# Nanobody substitutions against a phage J domain-containing protein

The surface this nanobody covers is mostly helical, with a short stretch of loop, and it mixes aromatic, aliphatic and charged side chains. It belongs to a J domain-containing protein from an uncultured Caudovirales phage.

Target sequence: MTPHELEDIYRAATALSRDRATDEVLRRMEQAYIEKWKMSHPDRGDDRDDAYRMVRAIGEFRNELTALAAEPTVTAFNRRLKRGP

Starting nanobody: QVQLQESGGGLVQAGGSLRLSCAASGNSFDIILGGWYRQAPGKEREFVAGISGDGSTNYADSVKGRFTISRDNAKNTVYLQMNSLKPEDTAVYYCAVHVRLLGRGREYYFYWGQGTQVTVSS

Predicted structure:
């Protein structure tokens, strides 16, 4: 991947992390799986676990998007020095 | 970030009671989903009880009517009251939480506790 392609990815990640429509979609998905978890039958542990894992996955997506947006090429050099070896 | 401290496990006779605690500490946060799982020797970890941010609860069928999950918002603590304990309830009990940090970034994390042993003798 070229440096120009990386910069385009970082710019897109920044735009998505600030995008209200993206945030609303993720919020709606999270809420839908919380509702599925609430309504799951006591005997359907698999369905409940699946909903729990989906809520986790949505949160991880948000965190990864934020982390990607924070990795611009220019500032990555300074962060490498602070992270140690 | 958020740290979990589990307590309240131990050895108890069948028919007895225990109360597990899971205290969450750290920056300002919301618990989106909280709960307890357990793992007996040679078995997969299984769901026991859960509580959502709005206080709605869900229980595994094997514990419904005997266990009660609750939370104390002032202490950021999730509790599991276990009554009428049976030998098959013997397991390591794990607290699990999905949290949303309140601040810039709105970071989302999932944490497991270290586990606490519950042993029910006949």
């Amino acid at each position: 991947m070229t440096p120009h392609e990386l910069e385009d990815i970082y710019r897109a990640a920044t735009a998505l992390s600030r995008d209200r429509a993206t945030d609303e979609v993720l919020r709606r998905m999270e809420q839908a799986y919380i509702e599925k978890w609430k309504m799951s039958h006591p005997d359907r542990g698999d369905d409940r676990d699946d909903a729990y894992r989906m809520v986790r996955a949505i949160g991880e997506f948000r965190n990864e998007l934020t982390a990607l947006a924070a990795e611009p090429t220019v500032t990555a050099f300074n962060r490498r020095l602070k992270r140690g070896p | 970030q958020v740290q979990l401290q589990e307590s309240g496990g131990g050895l108890v006779q069948a028919g007895g009671s225990l109360r597990l605690s899971c205290a969450a500490s750290g920056n300002s946060f919301d618990i989106i989903l909280g709960g307890w799982y357990r793992q007996a020797p040679g078995k997969e970890r299984e769901f026991v009880a859960g509580i959502s941010g709005d206080g709605s609860t869900n229980y595994a069928d094997s514990v419904k009517g005997r266990f009660t999950i609750s939370r104390d918002n002032a202490k950021n603590t999730v509790y599991l009251q276990m009554n009428s304990l049976k030998p098959e309830d013997t397991a390591v009990y794990y607290c699990a939480v999905h949290v949303r940090l309140l601040g810039r970034g709105r970071e989302y994390y999932f944490y497991w506790g270290q586990g606490t042993q519950v042993t029910v003798s006949s």

All structures and binding outcomes here are computed by a predictive model, and none is measured. Numbering runs sequentially along each chain, without an antibody numbering scheme. Substitutions are always in the nanobody, and each mutant is compared with the working design, the best one so far. Initially that is the starting nanobody, which the model cannot place reliably on the target.

## L33F

Replacing Leu33 in CDR1 with the bulkier phenylalanine decreases predicted affinity. Neither version docks convincingly, so no particular contact can be blamed.

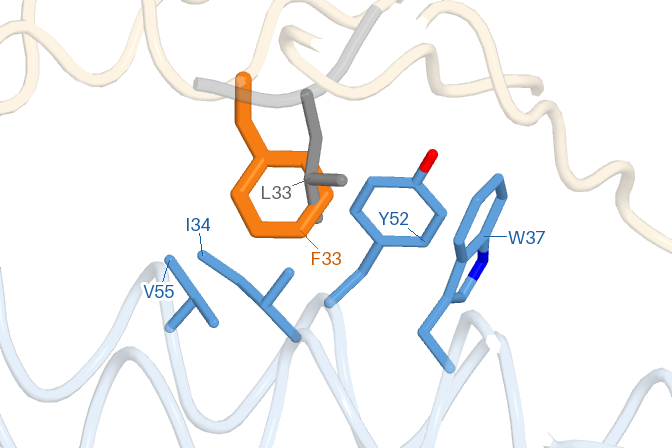
L33F near target Ile34, Trp37, Tyr52 and Val55, with the old side chain in gray, the new one in orange and target residues in blue. Throughout, dashed lines are the polar contacts of just the one model drawn; the text goes by what most predictions agree on, which may be fewer bonds.

## N58H

Predicted affinity also falls when Asn58 in CDR2 becomes histidine. The ring changes both bulk and hydrogen-bonding geometry, but the binding mode is uncertain before and after.

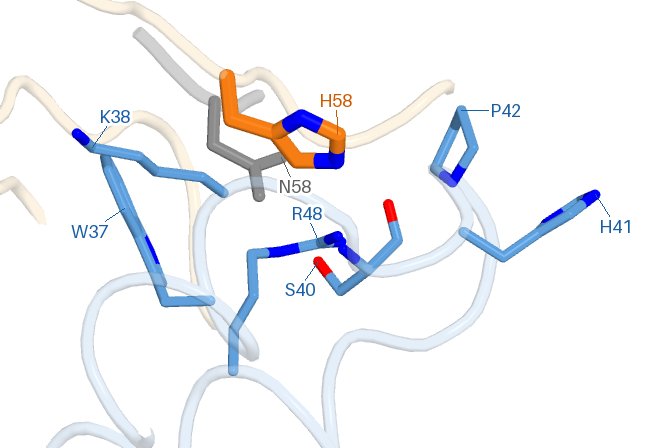
N58H with nearby target residues, including Trp37, Lys38 and Ser40.

## S52T

Threonine in place of CDR2 Ser52 lowers predicted affinity. It keeps the hydroxyl and adds a methyl branch, whose effect cannot be traced without a dependable pose.

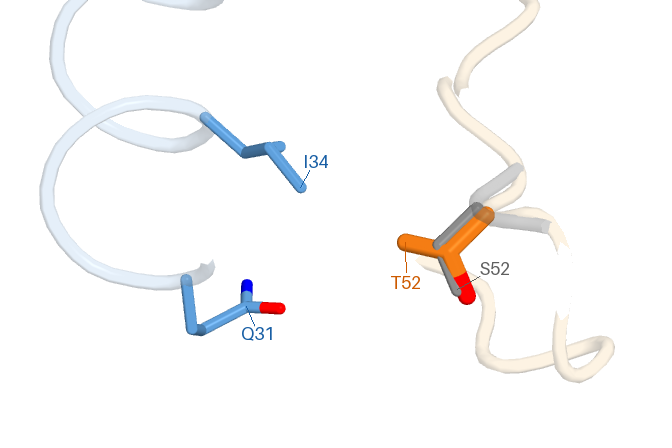
S52T near target Gln31 and Ile34, with the old binder superimposed on the new pose.

## Y108N

Exchanging Tyr108 in CDR3 for asparagine brings a decrease in predicted affinity. A broad aromatic face gives way to a small amide, though neither has contacts we can trust.

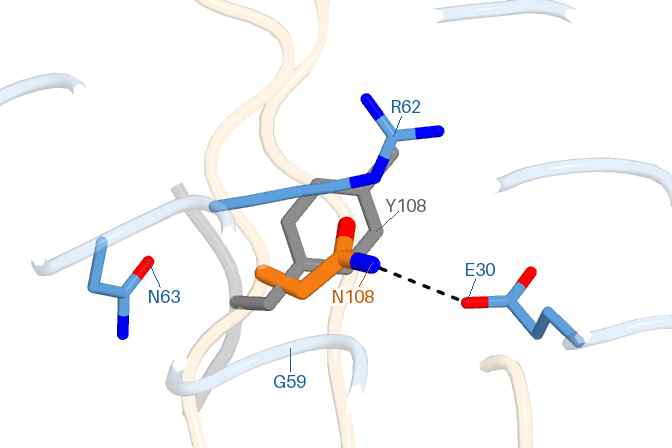
Y108N with target Glu30, Gly59, Arg62 and Asn63.

## I51M

Methionine at CDR2 position 51 leaves predicted affinity essentially unchanged. The isoleucine version has no reliable placement, while the flexible Met51 grazes target Trp37. The substitution is not kept.

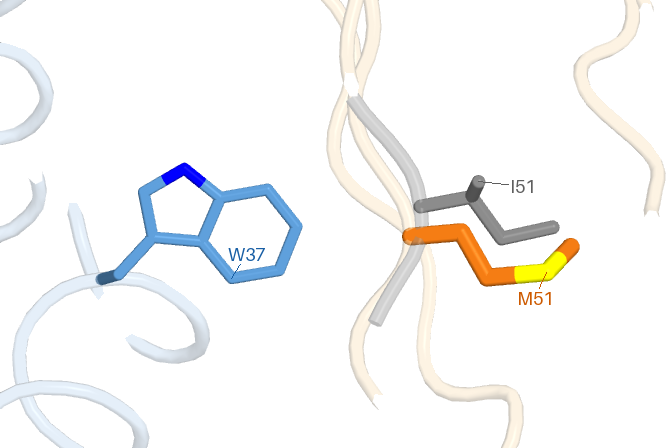
I51M beside target Trp37.

## N58E

With glutamate replacing Asn58, predicted affinity decreases. The added negative charge yields no credible pose, so the cause is unclear.

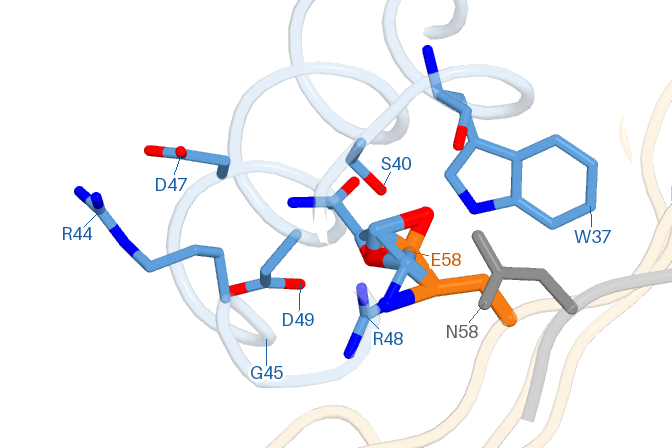
N58E with nearby target residues, including Trp37, Ser40, Arg48 and Asp49.

## L33F and R100Y

Combining L33F with R100Y in CDR3 reduces predicted affinity. Both add aromatic rings, and docking remains uncertain. Since L33F is unfavorable alone, the pair says little about Tyr100.

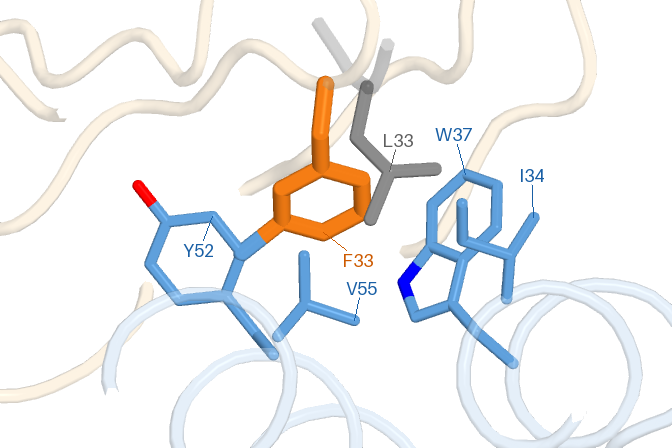
The L33F half of the pair, with target Ile34, Trp37, Tyr52 and Val55.

## S56G and E107M

S56G in CDR2 together with E107M in CDR3 increases predicted affinity, and the nanobody now adopts a defined pose. Met107 rests against target Asn63 and Thr66, while Gly56 only brushes target Trp37 and Lys38.

Methionine offers a flexible, uncharged chain that may settle on the helix more readily than glutamate. Glycine may let CDR2 bend into a better fit. Neither is tested alone, so the credit stays with the pair. This mutant becomes the working design.

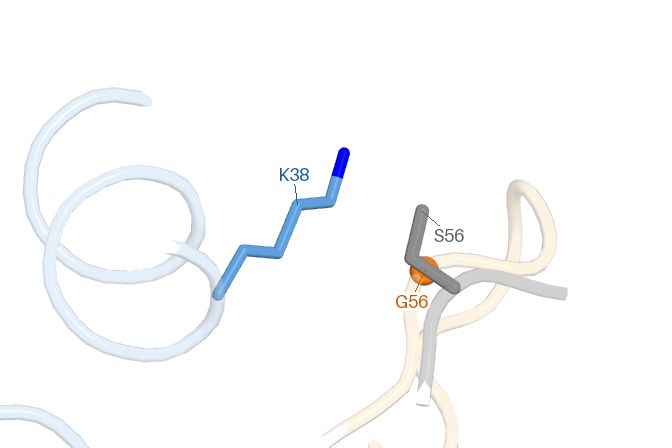
The S56G half of the pair, beside target Lys38.

## L33F with Gly56 and Met107 in place

On this new background, L33F causes a large decrease in predicted affinity. In the working design, Leu33 nestles against target Trp37, Tyr52 and Val55. With phenylalanine, the defined pose is lost.

Both side chains are hydrophobic, so shape is the likely issue: this patch seems to accommodate a compact, branched chain better than a rigid ring.

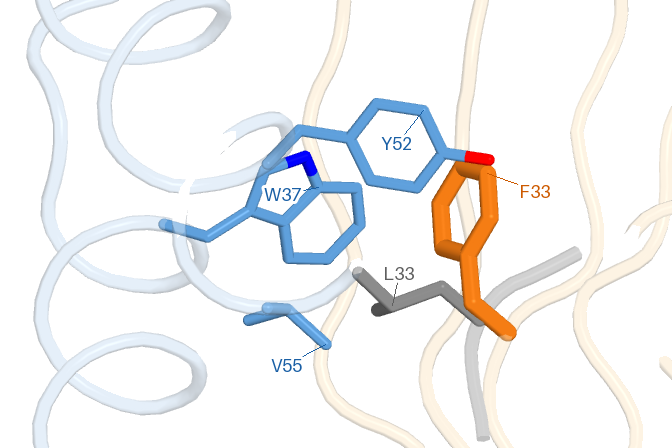
L33F superimposed on the earlier pose, with target Trp37, Tyr52 and Val55.

## L33F and Y108R

Predicted affinity drops steeply when L33F is paired with Y108R. In the working design, Tyr108 lies against target Gly59 and Arg62, hydrogen-bonds to Arg62 and has a backbone hydrogen bond with Asn63. The mutant cannot be placed reliably.

Arginine would bring positive charge close to target Arg62, which may be unfavorable. However, L33F alone already produces a large loss, so the share due to Y108R is unknown.

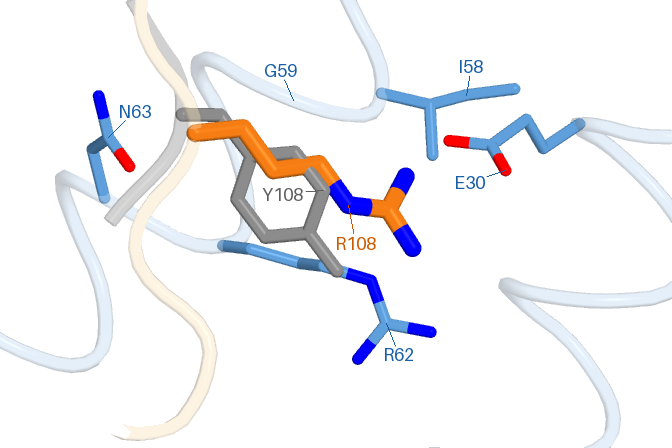
Y108R superimposed on the earlier pose, with target residues including Gly59, Arg62 and Asn63.

## Y108R and F110L

Pairing Y108R with F110L, also in CDR3, sharply decreases predicted affinity. Phe110 sits against target Tyr52 and Arg56 in the working design, and the mutant has no dependable binding mode. Two aromatic contacts change at once, so either substitution, or both, could be responsible.

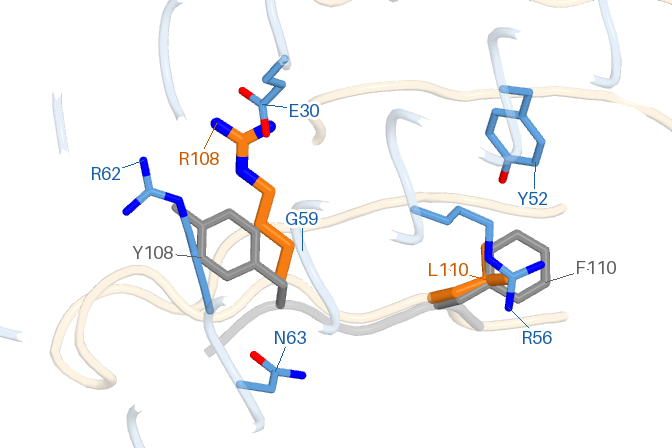
Y108R and F110L superimposed on the earlier pose, with target residues including Tyr52, Arg56, Gly59 and Arg62.

## Y59R

Arginine in place of CDR2 Tyr59 increases predicted affinity. Old and new side chains alike make only glancing contact with target Pro42, so the contacts do not explain the gain. Y59R joins S56G and E107M in the working design.

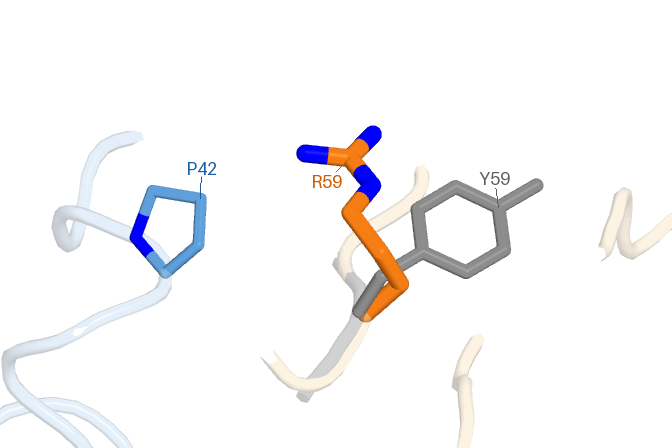
Y59R beside target Pro42.

## F110E

Changing Phe110 to glutamate gives a large increase in predicted affinity. Phenylalanine simply leans on target Tyr52 and Arg56. Glu110 keeps the contact with Arg56, adds a salt bridge to it and forms a hydrogen bond with Tyr52.

The carboxylate probably wins because it answers the polar ends of both neighbors, which a phenyl ring cannot do as well. The rest of the interface adjusts too: nanobody His98 comes to rest against target Tyr52, and nanobody Asn58 trades its earlier hydrogen bond with target Ser40 for one to that residue's backbone. F110E is carried forward.

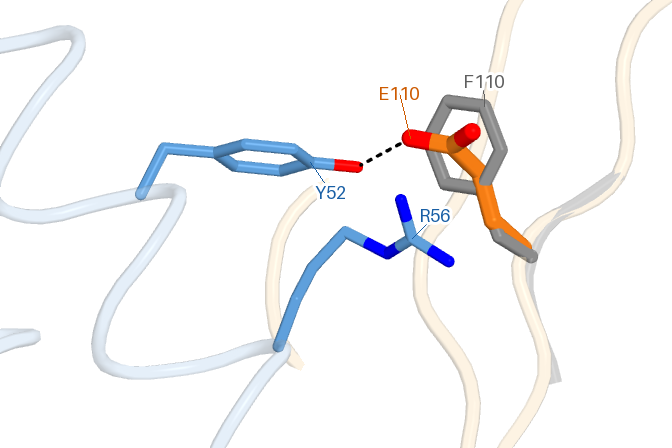
F110E with target Tyr52 and Arg56.

## S52M

A methionine at nanobody position 52 makes predicted affinity fall steeply. Ser52 fits against target Lys38, whereas the mutant loses its defined pose. Threonine is also unfavorable here, albeit on the starting background, which suggests little room for anything larger than serine.

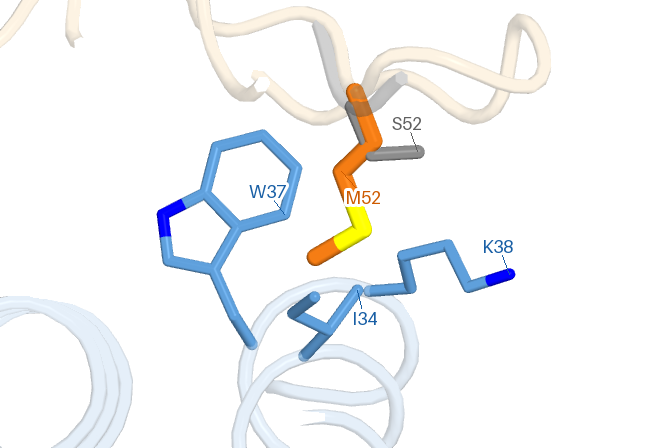
S52M superimposed on the earlier pose, with target Ile34, Trp37 and Lys38.

## G50A

Predicted affinity decreases greatly when Gly50 in CDR2 becomes alanine. Gly50 only skims target Trp37, yet a single added methyl leaves the complex without a reliable pose. Glycine may matter for the space it leaves for the tryptophan, or for the backbone shape it permits.

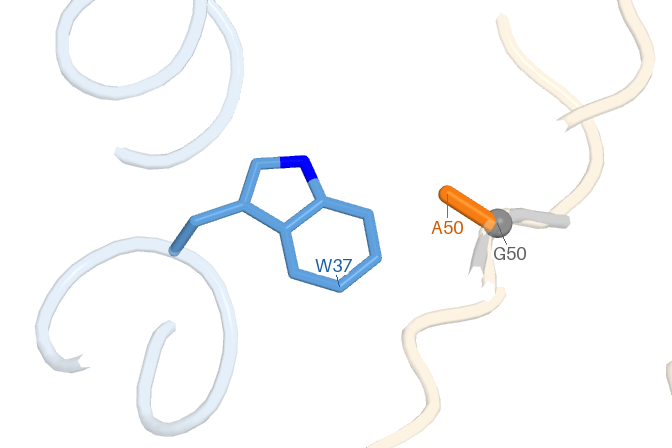
G50A superimposed on the earlier pose, beside target Trp37.

## Y108Q

Glutamine at position 108 brings a large decrease in predicted affinity. Tyr108 now spans target Gly59, Arg62 and Asn63. Gln108 retains the Gly59 contact and the backbone hydrogen bond with Asn63, but no longer lies against Arg62 or Asn63.

Glycine leaves a flat spot on the target helix, which a ring can cover while reaching the neighboring side chains. Loss of that coverage is the likely cost, and it is consistent with the decreases for mutants carrying asparagine or arginine here.

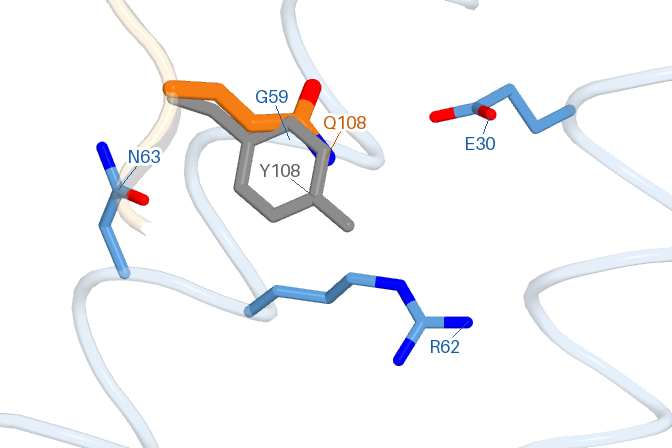
Y108Q with target Glu30, Gly59, Arg62 and Asn63.

## I32Y

Replacing Ile32 in CDR1 with tyrosine strongly reduces predicted affinity. Ile32 makes a hydrophobic contact with target Ile34, and the tyrosine mutant has no trustworthy placement. As at position 33, an aromatic ring may be too bulky for the site.

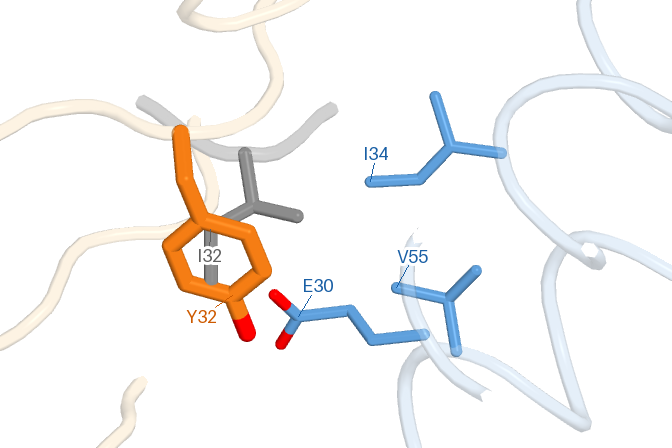
I32Y superimposed on the earlier pose, with target Glu30, Ile34 and Val55.

## What this target wants from a binder

The best design carries S56G, Y59R, E107M and F110E. Its predicted affinity is far above that of the start, and its interface is modelled with confidence.

Final nanobody: QVQLQESGGGLVQAGGSLRLSCAASGNSFDIILGGWYRQAPGKEREFVAGISGDGGTNRADSVKGRFTISRDNAKNTVYLQMNSLKPEDTAVYYCAVHVRLLGRGRMYYEYWGQGTQVTVSS

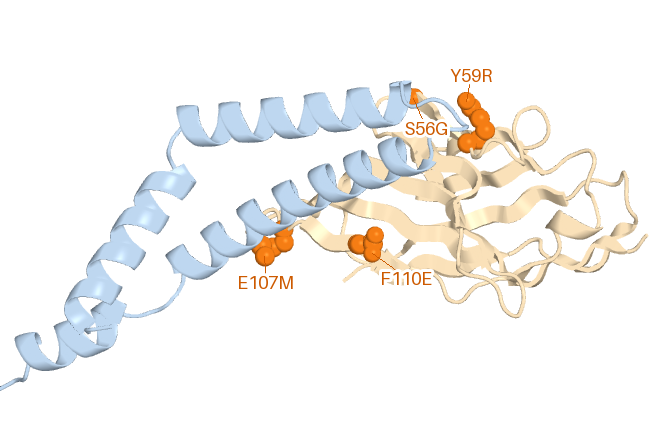
The final complex, with the target in pale blue, the nanobody in pale orange and the side chains that differ from the start as orange spheres.

Around target Ile34, Trp37, Tyr52 and Val55, the predictions favor compact aliphatic side chains, supplied by nanobody Ile32 and Leu33. Near target Trp37 and Lys38, they favor keeping CDR2 small at Gly50 and Ser52.

In CDR3, they favor an acid at position 110 for target Tyr52 and Arg56, with His98 alongside, and tyrosine at 108 across target Gly59, Arg62 and Asn63. Met107, against target Asn63 and Thr66, is supported only together with Gly56. Arg59 in CDR2 is favored for reasons the contacts leave open.

Nanobody Asn58, preferred over histidine and glutamate in the starting design, hydrogen-bonds to the backbone of target Trp37 and Ser40. Other contacts go untested. Nanobody Asp54 forms a salt bridge with target Lys38 despite the like charge of target Glu35 nearby. In the framework, Phe47 meets target Trp37 and Arg48, and Asp61 meets target Pro42 and Asp43.

The predictions argue against aromatic rings at nanobody positions 32 and 33, added bulk at 50 and 52, and giving up the ring at 108.